Engineer: The binder covers a patch of acylphosphatase made up mainly of a loop and the helix that follows it, with nearby strand and loop residues completing the site.

The target is: MPTARFIVSGRVQGVFYRASTHGQALALGVAGHARNRPDGSVEVLACGTAEALDALERWLHQGPSAARVETVSREDLPEQDLHGFHTG

The starting minibinder, 90 residues long, is: MNFSPEHRAVIRRIKGSPFLERVFRLLMRLRRKLSFAQSQALMQRLLEREVRKELKRRGIKASEDTVSDLAEEIGIKLAERVLEAYAAAQ

Predicted structure:
């Protein structure tokens, strides 16, 4: 399956960004994880159809209402076979 | 997220209390009336209120950003439980 890593910066920790991302991943059929990084950003690893990854990326720029997203960077990775979506 | 020892104590106190299970039961009673997004917002408000109460009890001053960071750390697994419940309900 297509796979990408996103790094999301802004006010994205302390706003349940990870849990909201999990909700979007479930709706889109995307596996992977969302993790807080020490620098205040959120890492999102996503595995799904190309269409699902593009849709997730669009949502990541918005986030939940409490978030203030400043940047979303994307790195495409080799295809993987991941199951489930986790927060950490 | 690196928390100070005093903030870690607040986290442990709230996680070790019946608070999180009470919030889960409330959200499950309201599940038919609230969207997932509305449940997350309510959960965040309740967690922040509990964090402020515990900080006040301990005489700890904290910014609203710190209150929100503590609330998220305390509630992230609860948020996952709530999401799973919404997904199962279809």
């Amino acid at each position: 399956m297509p796979t990408a890593r996103f790094i999301v910066s802004g006010r994205v920790q302390g706003v349940f960004y990870r849990a909201s991302t999990h909700g979007q991943a479930l709706a889109l059929g995307v596996a992977g994880h969302a993790r807080n990084r020490p620098d205040g950003s959120v890492e999102v690893l996503a595995c799904g159809t190309a269409e699902a990854l593009d849709a997730l990326e669009r949502w990541l720029h918005q986030g939940p209402s409490a978030a203030r997203v400043e940047t979303v960077s994307r790195e495409d990775l080799p295809e993987q076979d991941l199951h489930g979506f986790h927060t950490g | 997220m690196n928390f100070s020892p005093e903030h870690r104590a607040v986290i442990r106190r709230i996680k070790g209390s019946p608070f999180l299970e009470r919030v889960f039961r409330l959200l499950m009673r309201l599940r038919r009336k609230l969207s997932f997004a509305q449940s997350q917002a309510l959960m965040q408000r309740l967690l922040e209120r509990e964090v402020r109460k515990e900080l006040k009890r301990r005489g700890i001053k904290a910014s609203e950003d710190t209150v929100s960071d503590l609330a998220e750390e305390i509630g992230i697994k609860l948020a996952e439980r709530v999401l799973e419940a919404y997904a199962a309900a279809q």

How do they meet?

Analyst: Every structure and outcome here is predicted, not measured. From the binder's helix 3, M43 and Q44 rest against target F16. Along helix 4, D65 and D69 pair with target R11, E72 meets the loop around F16, and E80 and L83 reach target H22.

Engineer: With that design as the baseline, is I76S likely to make the binder stickier toward the target?

Analyst: No, predicted binding is about the same. Binder I76, in helix 4, lies against target R18, whereas the small, polar serine only grazes F16. Binder L47 gains contact with target F16, and binder L83 with target L26, which may offset the loss. The edit is not kept.

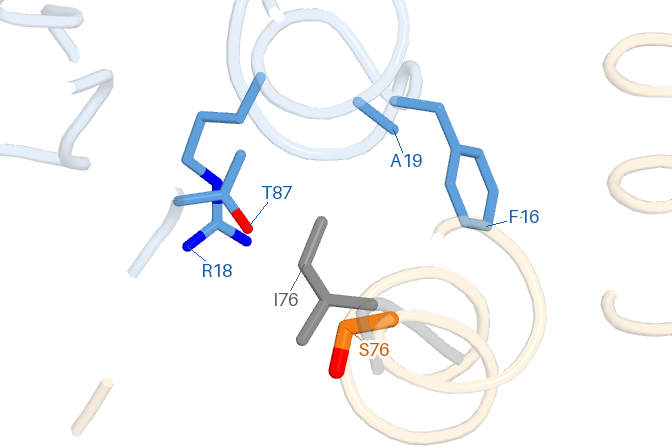
I76S is shown with the old side chain in gray, the new one in orange, and target F16, R18, A19 and T87 in blue. Dashes in these pictures mark polar contacts in a single prediction; some don't hold up in repeat predictions, and the text doesn't count them.

Engineer: Would you expect M1V with L47R to help this binder engage the target?

Analyst: No, they are expected to hinder it severely. In the baseline, the binder's N-terminal M1 touches target Q13, and L47 in helix 3 skims target F16. The variant has no reliable placement. A charge beside that aromatic ring may be costly, but the two edits cannot be separated.

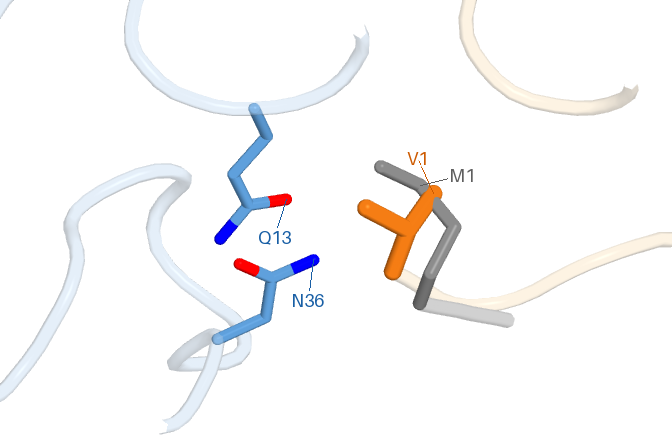
M1V is shown near target Q13 and N36, with the variant laid onto the baseline pose.

Engineer: Does E72G reduce the binder's affinity for the target?

Analyst: Yes, predicted affinity falls sharply. Binder E72 hydrogen-bonds to the backbone of target G14 and F16, nestles against both, and forms a salt bridge with R18. A carboxylate suits a site offering backbone NH groups beside a positive charge. Glycine supplies none of this, and no convincing complex emerges, suggesting that E72 is an anchor.

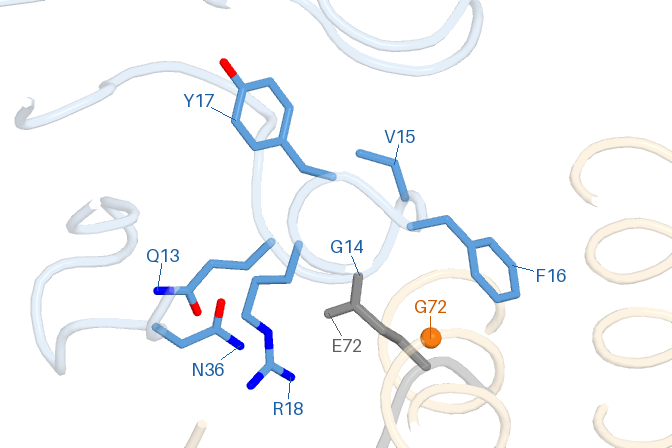
E72G is shown with target G14, V15, F16 and R18.

Engineer: Is E72K with L83E likely to be harmful to binding?

Analyst: Yes, it is predicted to be very harmful. Lysine reverses the charge facing target R18, while glutamate replaces a nonpolar leucine lying on target H22 and G23. Repulsion from R18 is plausible, though there is no dependable pose to confirm it.

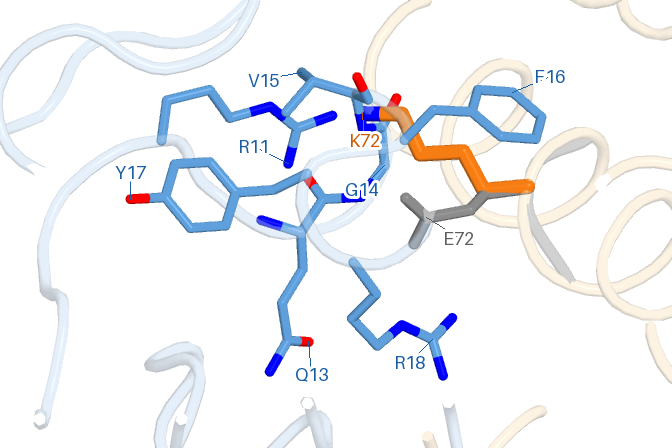
E72K is superimposed on the baseline pose near target G14, F16 and R18.

Engineer: Are E72F and E80W likely to make the binder stickier?

Analyst: No, it is modelled as far less sticky. Phenylalanine cannot accept the target loop's hydrogen bonds, and tryptophan replaces a glutamate bonded to target H22 and T87. Lost polar contacts and added bulk could both explain why the binder finds no clear position.

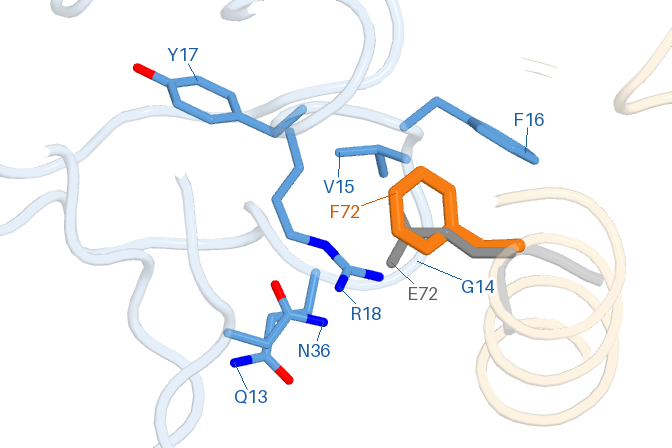
E72F is overlaid on the baseline pose beside target G14, F16 and R18.

Engineer: Would you expect S68Q with E72S to help engagement?

Analyst: No, computed engagement is much poorer. Binder S68, a helical turn before E72, lightly brushes target R11 and G14. The variant's placement is uncertain, but serine at 72 is probably too short to replace glutamate, and it lacks the charge. The share due to S68Q is unknown.

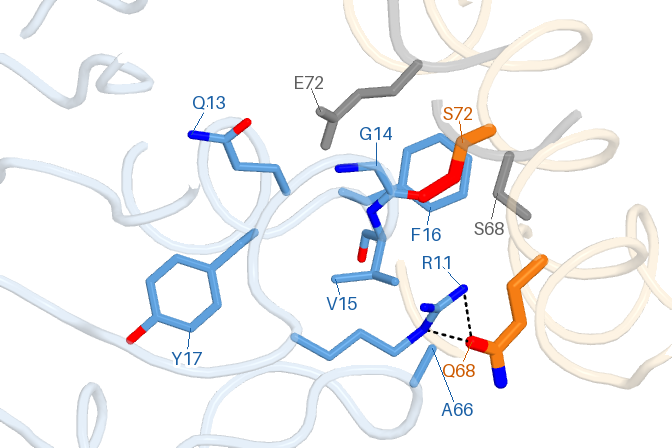
S68Q and E72S are shown with target R11, Q13, G14 and F16.

Engineer: Does G75F reduce affinity?

Analyst: Yes, predicted affinity drops. Binder G75, in helix 4, sits just within reach of target F16. A phenylalanine here may crowd the space that the target's ring occupies, although the variant gives no trustworthy arrangement to inspect.

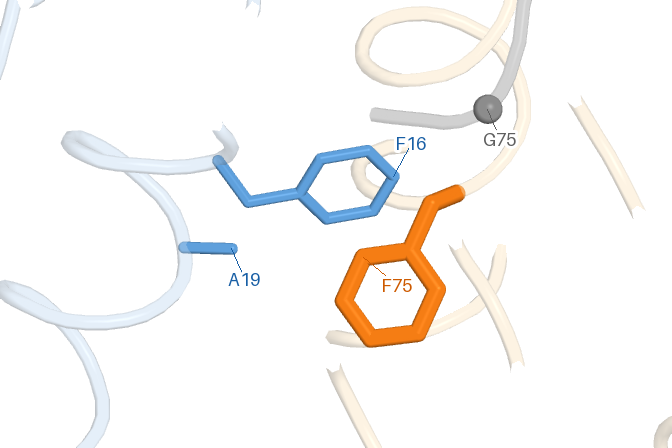
G75F is shown with target F16 and A19.

Engineer: Is M43R with D65G likely to be harmful?

Analyst: Yes, binding is expected to weaken. Arginine puts a charge where binder M43 offers target F16 a nonpolar surface. Glycine removes the salt bridge to target R11 and may loosen helix 4. The binding geometry is unresolved, and either edit could be responsible.

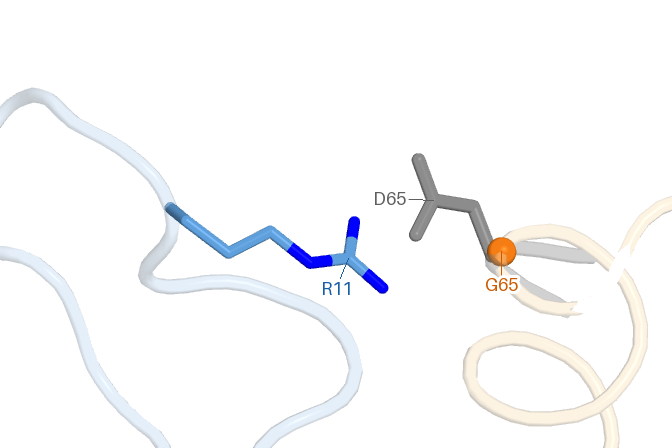
D65G is laid onto the baseline pose beside target R11.

Engineer: Is L83P likely to make the binder stickier?

Analyst: No, it is predicted to be less sticky. Binder L83 leans on target H22 and G23, and the proline variant cannot be placed with confidence. Proline lacks the backbone NH that a helix uses, so distortion of helix 4 is a reasonable inference.

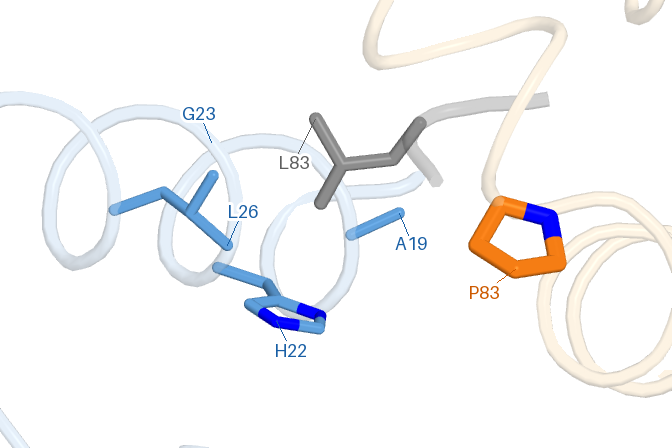
L83P is superimposed on the baseline pose near target A19, H22, G23 and L26.

Engineer: Would you expect E72Q with L83H to help?

Analyst: No, modelled engagement suffers greatly. Glutamine keeps glutamate's reach but cannot form the salt bridge with target R18, and histidine brings a polar ring to the leucine's place by target H22. No firm pose results. The charge at 72 may matter, but this pair does not isolate it.

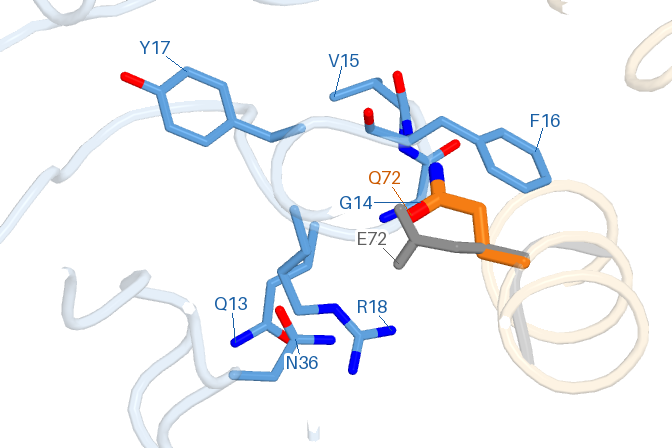
E72Q is overlaid on the baseline pose with target G14, F16 and R18.

Engineer: Does D69Y with I76A reduce affinity?

Analyst: No, it raises predicted affinity. In helix 4, position 69 trades a salt bridge with target R11 for a tyrosine that lies against target Q13 and hydrogen-bonds to it. Alanine at 76 gives up the contact with target R18. Binder L47 and L83 pick up target F16 and L26, respectively, while binder D65 loses its packing against R11 and E80 its bond to target T87.

Tyrosine's broad ring and hydroxyl plausibly suit the glutamine, though neither edit can take sole credit. Both enter the baseline.

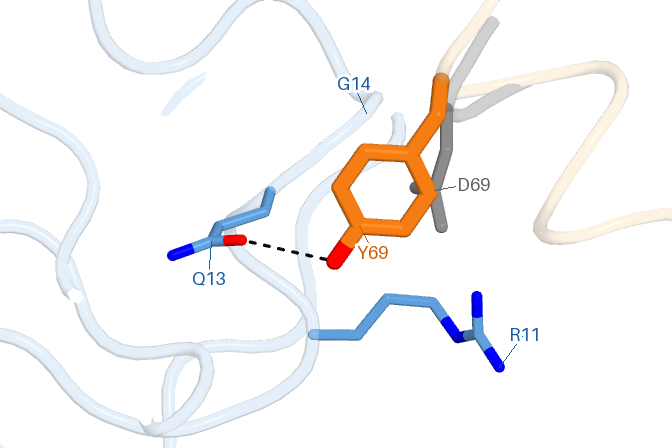
D69Y is shown with target R11, Q13 and G14.

Engineer: Is E72Y with E80T likely to be harmful?

Analyst: Yes, the predicted loss is large. Tyrosine puts a bulky, neutral ring in place of the carboxylate at the target loop, and threonine may be too short to keep binder E80's bond to target H22. Both explanations are tentative, since no credible docking remains.

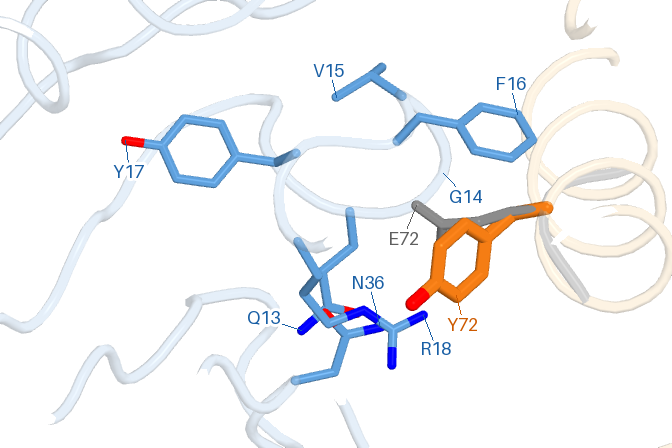
E72Y is laid onto the baseline pose near target G14, F16 and R18.

Engineer: Is V23I likely to make the binder stickier?

Analyst: No, computed binding is essentially unchanged. Binder position 23 lies in helix 2, where neither valine nor the slightly larger isoleucine makes lasting contact with the target. The baseline keeps valine.

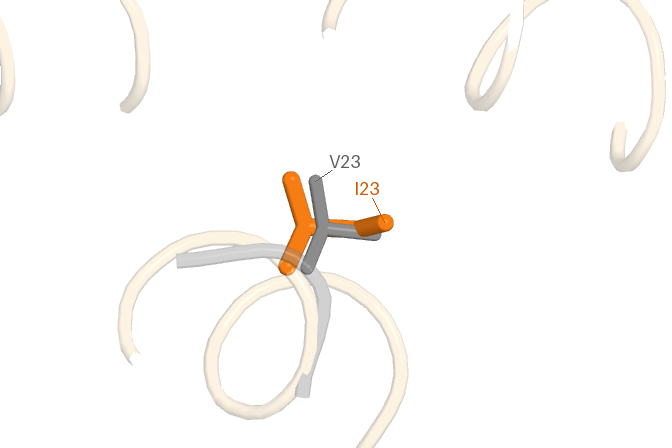
V23I is shown with no target residue close enough to be drawn.

Engineer: Would you expect M43L with D65R to help engagement?

Analyst: Yes, they are predicted to help greatly, and both join the baseline. The contacts do not explain a gain this large. Leucine at 43 touches target F16 more lightly than methionine does, and arginine at 65 replaces a salt bridge with a like charge near target R11. Binder E80 does regain its hydrogen bond to target T87, but which edit helps remains open.

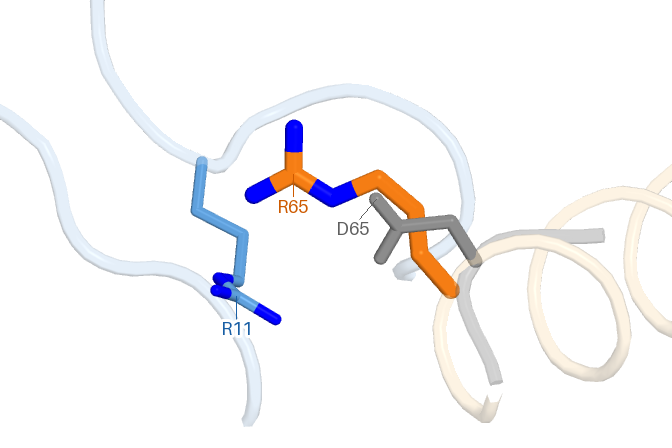
D65R is shown beside target R11.

Engineer: Does Q40I reduce affinity?

Analyst: No, modelled affinity rises substantially. Binder Q40, in helix 3, only brushes target F16 and A19. Isoleucine settles against F16, and binder L43 closes onto that residue too. Exchanging a polar amide for a branched hydrocarbon probably gives the ring a better nonpolar enclosure. Q40I is carried forward.

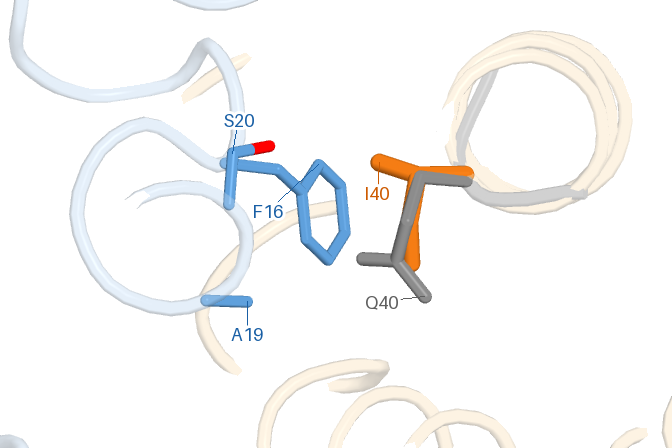
Q40I is shown with target F16, A19 and S20.

Engineer: Is L83G likely to be harmful?

Analyst: No, it is predicted to be about neutral. Leucine covers target H22, G23 and L26, while glycine scarcely reaches the latter two. Binder L43 also loses its packing on F16, and E80 its bond to H22. New contacts, from binder F36 to target S20 and binder E84 to target L26, may compensate. This tolerance fits the idea that proline's cost here comes from the backbone. The baseline retains leucine.

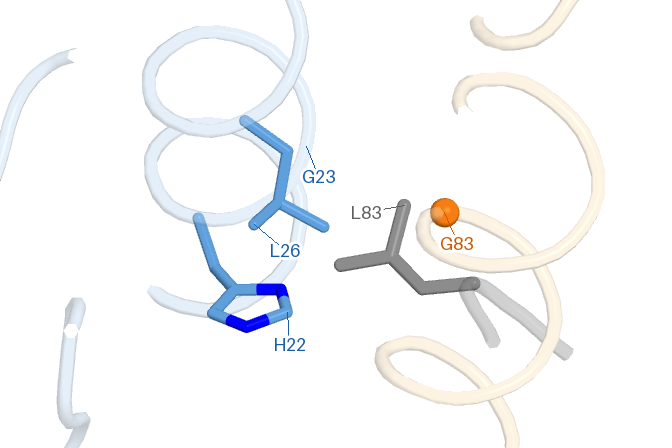
L83G is shown with target H22, G23 and L26.

Engineer: Is F36I likely to make the binder stickier?

Analyst: No, it is expected to be much less sticky. Binder F36, in helix 3, just skims target A19, S20 and G23, and isoleucine holds no steady contact. Binder L47 also loses target F16, E80 loses its bond to target H22, and L83 exchanges target L26 for A19. The aromatic ring may therefore help position both helices despite its light touch. F36 stays.

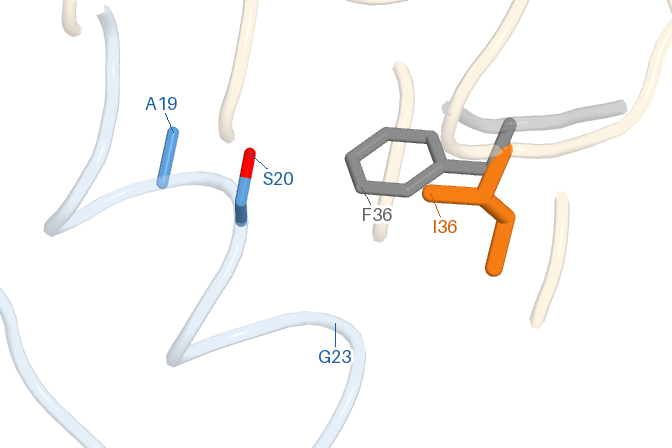
F36I is shown with target A19, S20 and G23.

Engineer: Which design ranks best overall?

Analyst: The one carrying Q40I, M43L, D65R, D69Y and I76A. Its predicted binding is far better than the starting design's, and its interface is modelled with confidence.

Its sequence is: MNFSPEHRAVIRRIKGSPFLERVFRLLMRLRRKLSFAQSIALLQRLLEREVRKELKRRGIKASERTVSYLAEEIGAKLAERVLEAYAAAQ

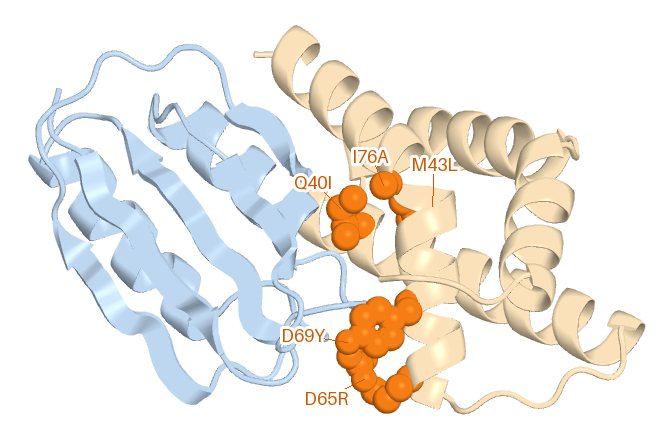
The whole final complex is shown with the target in pale blue, the binder in pale orange, and side chains that differ from the start as orange spheres.

Engineer: What does this target want from a binder?

Analyst: The predictions favor glutamate at binder position 72, bonding to the backbone of target G14 and F16 and pairing with R18. Every variant that replaces it fares far worse, though only glycine is examined alone.

They also favor a largely nonpolar enclosure for target F16, built from binder I40, L43, L47 and A79 alongside Q44, with the clearest evidence for isoleucine at 40. Nearby, glycine is preferred to phenylalanine at 75, and phenylalanine to isoleucine at 36.

Toward the edges, the best design has Y69 hydrogen-bonding to target Q13 and E80 to target H22 and T87, although neither is changed in isolation. It does without acidic partners for target R11 at 65 and 69, and positions 76 and 83 tolerate small side chains. The predictions argue against proline at 83 and, less certainly because the edits come in pairs, against arginine at 43 or 47 beside target F16.